Engineer: The target is an HTH domain-containing protein from a Candidatus Bathyarchaeota archaeon: MSKRKKLEAKILSLFSQVDKPLTLAETSQRLGESQKDVYKALRHLFEKGKTYTVEGRRYKLSSSNSGGT

The starting design is an 84-residue minibinder: SEEEPPESFRRLIRLQEQSKEPEIRKLARKVRKGKKVSERELRRVARIVRGLSPNAKRFMAIAAFMYAPDPAVLEAVLEELAKQ

Here is the predicted structure of the unmutated complex.
């Protein structure tokens, strides 16, 4: 698994554990990853339909009955 | 099927390509074609979008997320959209 895909998996796992959308800074801080890397990963996840942006500032999992994995 | 946000954003792009605002139509076309969008253009169009519909604002926020050269520019654009 590439480094980018590993980071994407960490983001998805984090988002499944929280109840609210997180900012870029909050996501970066919780994962211990740079904001540049998280930003790129969030962009790719958004293009794949795995996450979405709330008000262009916060991010969370795409709603697909939320309980699914 | 369920890989939705690229499809949802593509719908927003198509909607904004038919915007009454020429600047928004031009930006939407650039986004669809994967062309470069400068920080200056993002900021300029954000000022136009600020007074428009929620769909236009959502398009602009997502375009900024996709094209800002760094997170600081993204935040500046989002602050512009939030101004009254």
């Amino acid at each position: 698994m590439s480094k980018r895909k590993k980071l994407e998996a960490k983001i998805l796992s984090l988002f499944s554990q929280v109840d609210k959308p997180l900012t870029l800074a909050e996501t970066s801080q919780r994962l211990g990853e740079s904001q540049k890397d998280v930003y790129k990963a969030l962009r790719h996840l958004f293009e794949k339909g795995k996450t979405y942006t709330v008000e262009g500032r916060r991010y969370k999992l795409s709603s697909s009955n939320s309980g699914g994995t | 099927s369920e890989e939705e946000p690229p499809e949802s954003f593509r719908r927003l792009i198509r909607l904004q390509e038919q915007s009454k605002e020429p600047e928004i139509r031009k930006l939407a076309r650039k986004v669809r074609k994967g062309k470069k969008v400068s920080e200056r253009e993002l900021r300029r169009v954000a000022r136009i979008v600020r007074g428009l519909s929620p769909n236009a604002k959502r398009f602009m926020a997502i375009a900024a997320f996709m094209y800002a050269p760094d997170p600081a520019v993204l935040e500046a654009v989002l602050e512009e959209l939030a101004k009254q």

Where do they meet?

Analyst: Mainly along the target helix carrying Tyr39, Leu42, Arg43 and Phe46, and the strands beside it. Binder Phe65, in helix 4, lies against all four residues and target Tyr59, while binder helix 5 reaches target Tyr39, Gly56 and Arg57. All structures and binding effects here are computed, not measured.

Engineer: What comes of the first step, Phe9Trp with Phe65Leu in the binder?

Analyst: It scores far below the start. Binder Phe9, in helix 1, originally touches target Phe46, but the variant cannot be placed reliably. Leucine may underfill the Phe65 site, though the two swaps cannot be separated.

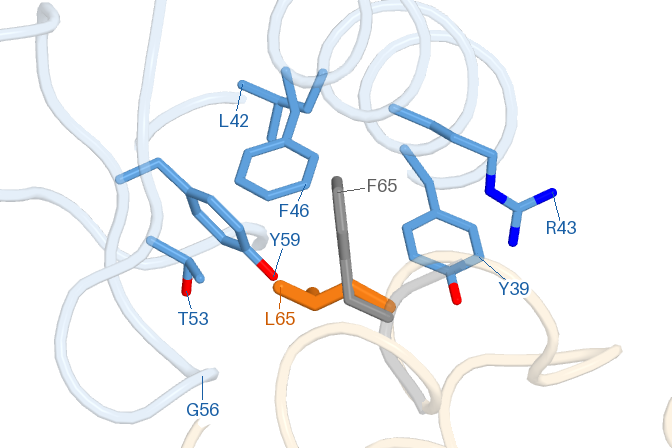
Phe65Leu overlaid on the earlier pose near target Tyr39, Phe46 and Tyr59, with the old side chain gray, the new orange and target residues blue. Only one of the repeated predictions is pictured each time, with dashes for its possible hydrogen bonds; the text counts only contacts that most of the models share.

Engineer: And Phe65Tyr alone?

Analyst: That also scores far below the start, with no dependable pose. Tyrosine adds only a hydroxyl, so the site around target Leu42 and Tyr59 may lack room or a suitable partner for it.

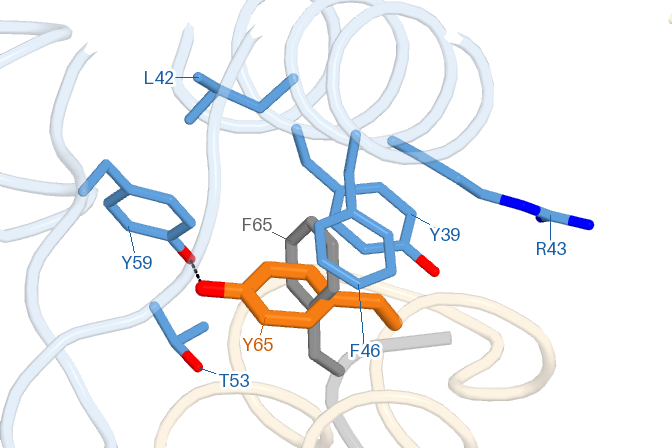
Phe65Tyr among target Tyr39, Leu42, Phe46 and Tyr59.

Engineer: What about Leu74Gly in helix 5?

Analyst: It scores below the start. The leucine rests against target Tyr39, and the variant's placement is uncertain. Glycine removes that side chain and probably loosens the helix.

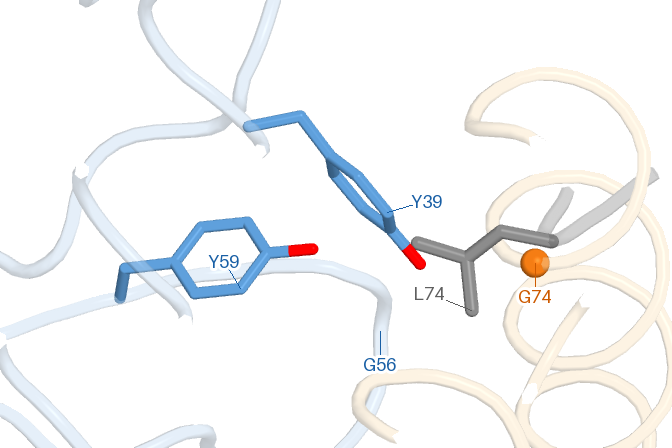
Leu74Gly near target Tyr39, Gly56 and Tyr59.

Engineer: How does Phe9Met fare?

Analyst: Below the start, again without a trustworthy pose. Flexible methionine may be a poor substitute for a ring against target Phe46.

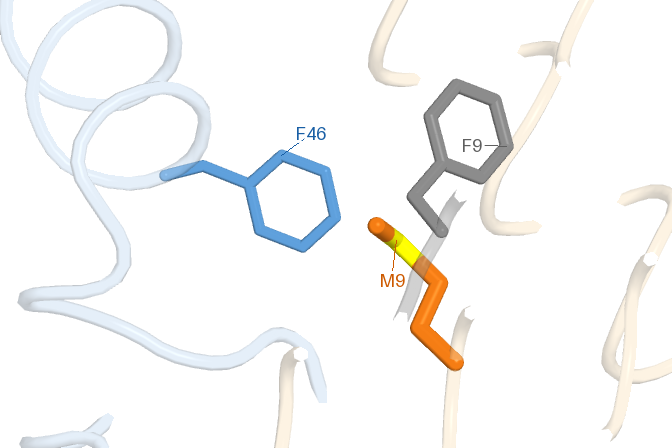
Phe9Met beside target Phe46.

Engineer: And Pro6Leu in helix 1?

Analyst: This scores above the start and becomes the running best. Proline touches target Gly49, whereas leucine reaches Phe46 and Glu47, plausibly covering more nonpolar surface. Binder Ala61 also meets target Glu55, although binder Phe9 loses its contact with Phe46.

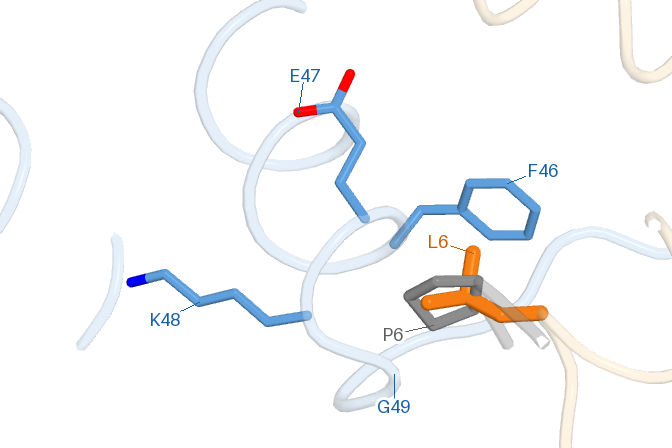
Pro6Leu near target Phe46, Glu47 and Gly49.

Engineer: What does Ala82Glu do in helix 5?

Analyst: It scores above the running best and is kept. Alanine has no consistent partner, but glutamate forms a salt bridge with target Arg57. That arginine already pairs with binder Glu75 and seems to welcome more negative charge.

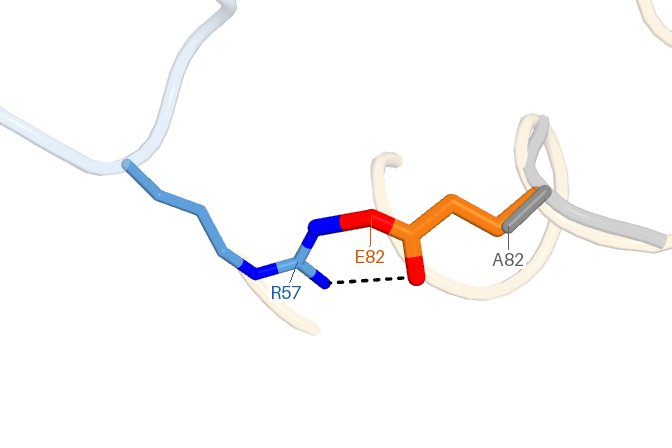
Ala82Glu beside target Arg57.

Engineer: And Pro5Ser, in the N-terminal loop?

Analyst: The swap scores above the running best and carries forward. Proline by now lies against target Tyr52, as does serine. The gains are nearby: binder Ser1 meets target Glu55, binder Glu2 forms a backbone-to-backbone hydrogen bond with that residue, and binder Glu3 meets target Tyr52. Binder Leu6 loses a contact with target Gly49. Removing proline may free the loop to follow the target's strand.

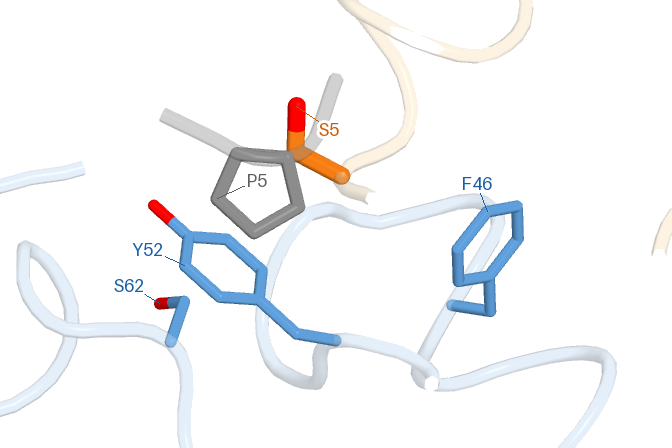
Pro5Ser near target Phe46, Tyr52 and Ser62.

Engineer: What about Glu4Val in that loop, with Ile62Asn in helix 4?

Analyst: Together they score above the running best, and both stay. Valine, which suits extended chains, keeps position 4's backbone bond to target Thr53. Position 62 trades packing against target Phe46 for a hydrogen bond to Thr53. Binder Met66 stops packing against target Arg43, and binder Ala68 loses a backbone bond to target Tyr39. Neither swap can be credited alone.

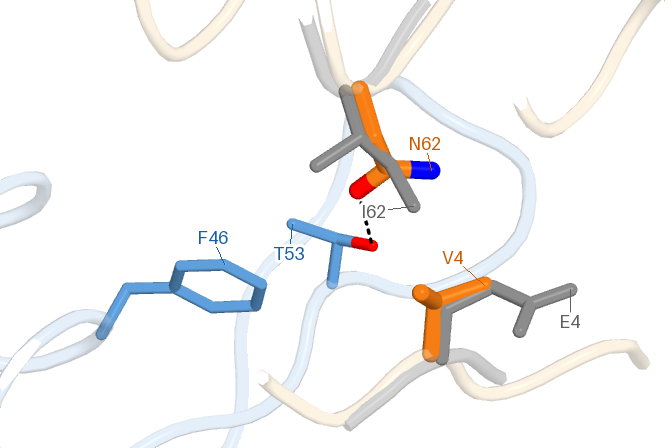
Glu4Val and Ile62Asn with target Phe46 and Thr53.

Engineer: How does Phe65Met compare?

Analyst: It scores far below the running best. The backbone bonds survive, but packing against target Tyr39, Leu42 and Thr53 disappears. A slender chain apparently cannot fill the space as the ring does.

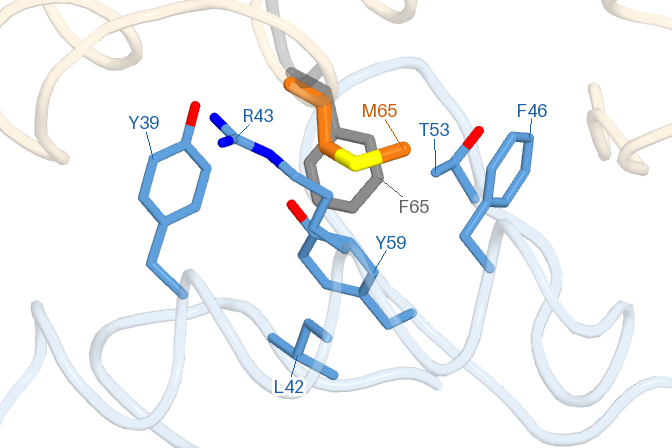
Phe65Met among target Tyr39, Leu42, Phe46 and Thr53.

Engineer: And Leu78Asp in helix 5?

Analyst: Far below the running best. Leucine covers target Gly56 and Arg57, while aspartate only grazes them, and binder Glu75 loses its salt bridge. Even beside an arginine, this position appears to need nonpolar bulk.

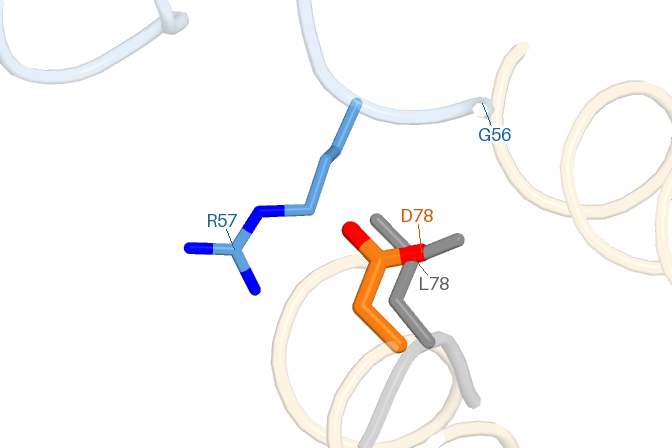
Leu78Asp beside target Gly56 and Arg57.

Engineer: What happens with Val4Arg?

Analyst: The design scores far below the running best. Position 4 gives up its backbone bond to target Thr53 and touches target Ser64 instead. Binder Glu3 loses target Tyr52 and Lys60, while binder Ser5 picks up target Phe46 and Thr51, suggesting that the loop slips out of alignment.

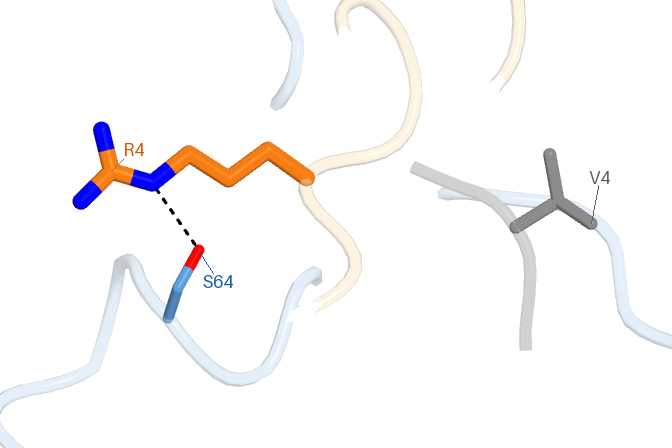
Val4Arg near target Ser64, with the old binder overlaid on the new pose.

Engineer: And Ala64Trp in helix 4?

Analyst: That step scores far below the running best. The backbone bond to target Tyr39 remains, and binder Glu2 and Ala68 even gain contacts, so the contacts do not explain the drop.

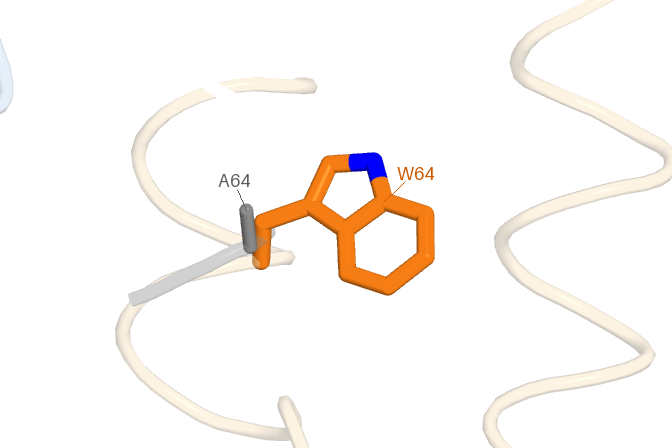
Ala64Trp, with no target residue close enough to draw.

Engineer: What about Val4Ser with Asn62Ile?

Analyst: The pair scores far below the running best. Both hydrogen bonds to target Thr53 vanish: serine merely brushes target Tyr52, and isoleucine leans on Phe46 and Thr53. Binder Glu3 also parts from Tyr52, and binder Phe65 from Thr53. The lost bonds may matter, but each swap's share is unknown.

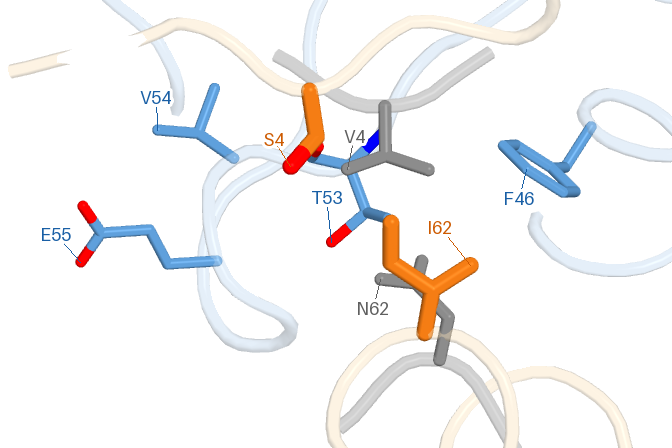
Val4Ser and Asn62Ile near target Phe46, Thr53 and Glu55.

Engineer: And Phe65Asn with Leu74Met?

Analyst: These score far below the running best. Asparagine hydrogen-bonds to target Gly56 and Tyr59 but sheds most of the ring's packing. Methionine still touches target Tyr39, while binder Leu78 leaves Gly56. Losing the ring is the likelier cause, given the other swaps at 65, though it is not isolated here.

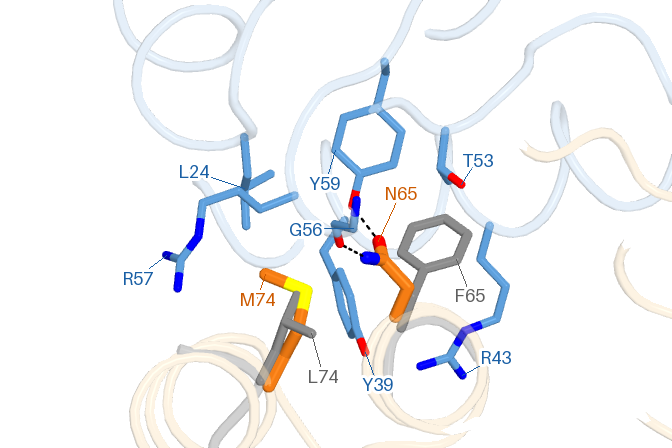
Phe65Asn and Leu74Met near target Tyr39, Gly56 and Tyr59.

Engineer: How does Glu2Tyr do in the loop?

Analyst: It scores about level with the running best and is not kept. Either residue bonds to target Glu55 through the backbone, which may be why the side chain matters little. An added backbone bond from binder Ser1 to Glu55 brings no clear benefit.

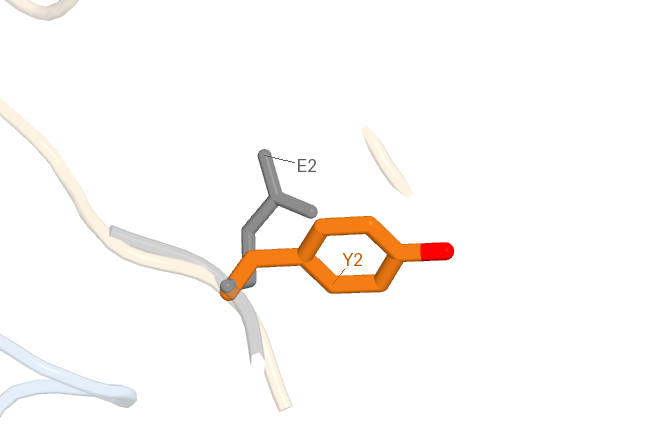
Glu2Tyr, with no target residue near enough to show.

Engineer: And Ser1Leu?

Analyst: It scores far below the running best. Both residues sit against target Glu55, so the contacts leave this unexplained.

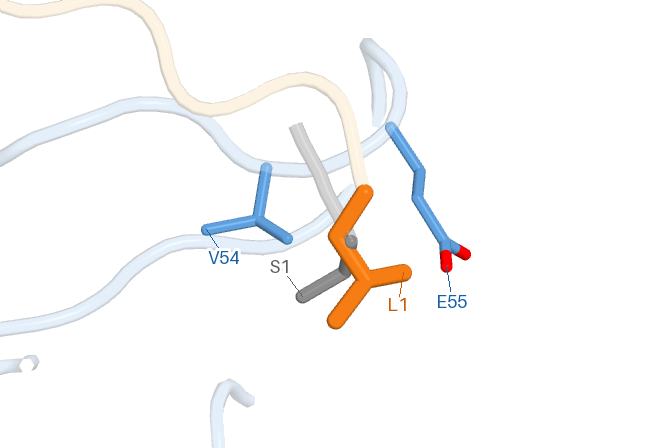
Ser1Leu beside target Val54 and Glu55.

Engineer: Which design is best overall?

Analyst: The one carrying Glu4Val, Pro5Ser, Pro6Leu, Ile62Asn and Ala82Glu. It scores far above the start, with a confidently predicted interface: SEEVSLESFRRLIRLQEQSKEPEIRKLARKVRKGKKVSERELRRVARIVRGLSPNAKRFMANAAFMYAPDPAVLEAVLEELEKQ

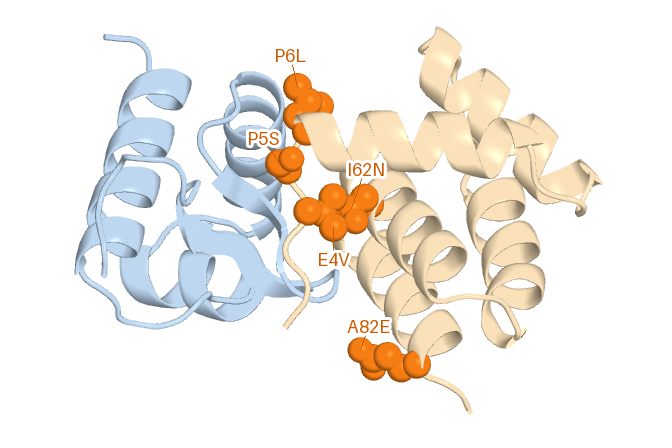
The final complex, with the target pale blue, the binder pale orange and side chains changed from the start as orange spheres.

Engineer: What does this target want from a binder?

Analyst: The predictions favor a nonpolar center: binder Phe65 among target Tyr39, Leu42, Phe46 and Tyr59, binder Leu6 and Phe9 against target Phe46, binder Leu74 against target Tyr39, and binder Leu78 over target Gly56 and Arg57. Around it, they favor binder glutamates at 75 and 82 pairing with Arg57, and an N-terminal loop with Ser5 whose backbone bonds to target Thr53 and Glu55. Binder Val4 and Asn62 are favored as a pair.

They argue against replacing binder Phe65, even with tyrosine, and against glycine at 74, aspartate at 78, arginine at 4 or methionine at 9. Tryptophan at 64 and leucine at 1 are also predicted to weaken binding, for reasons the contacts do not reveal.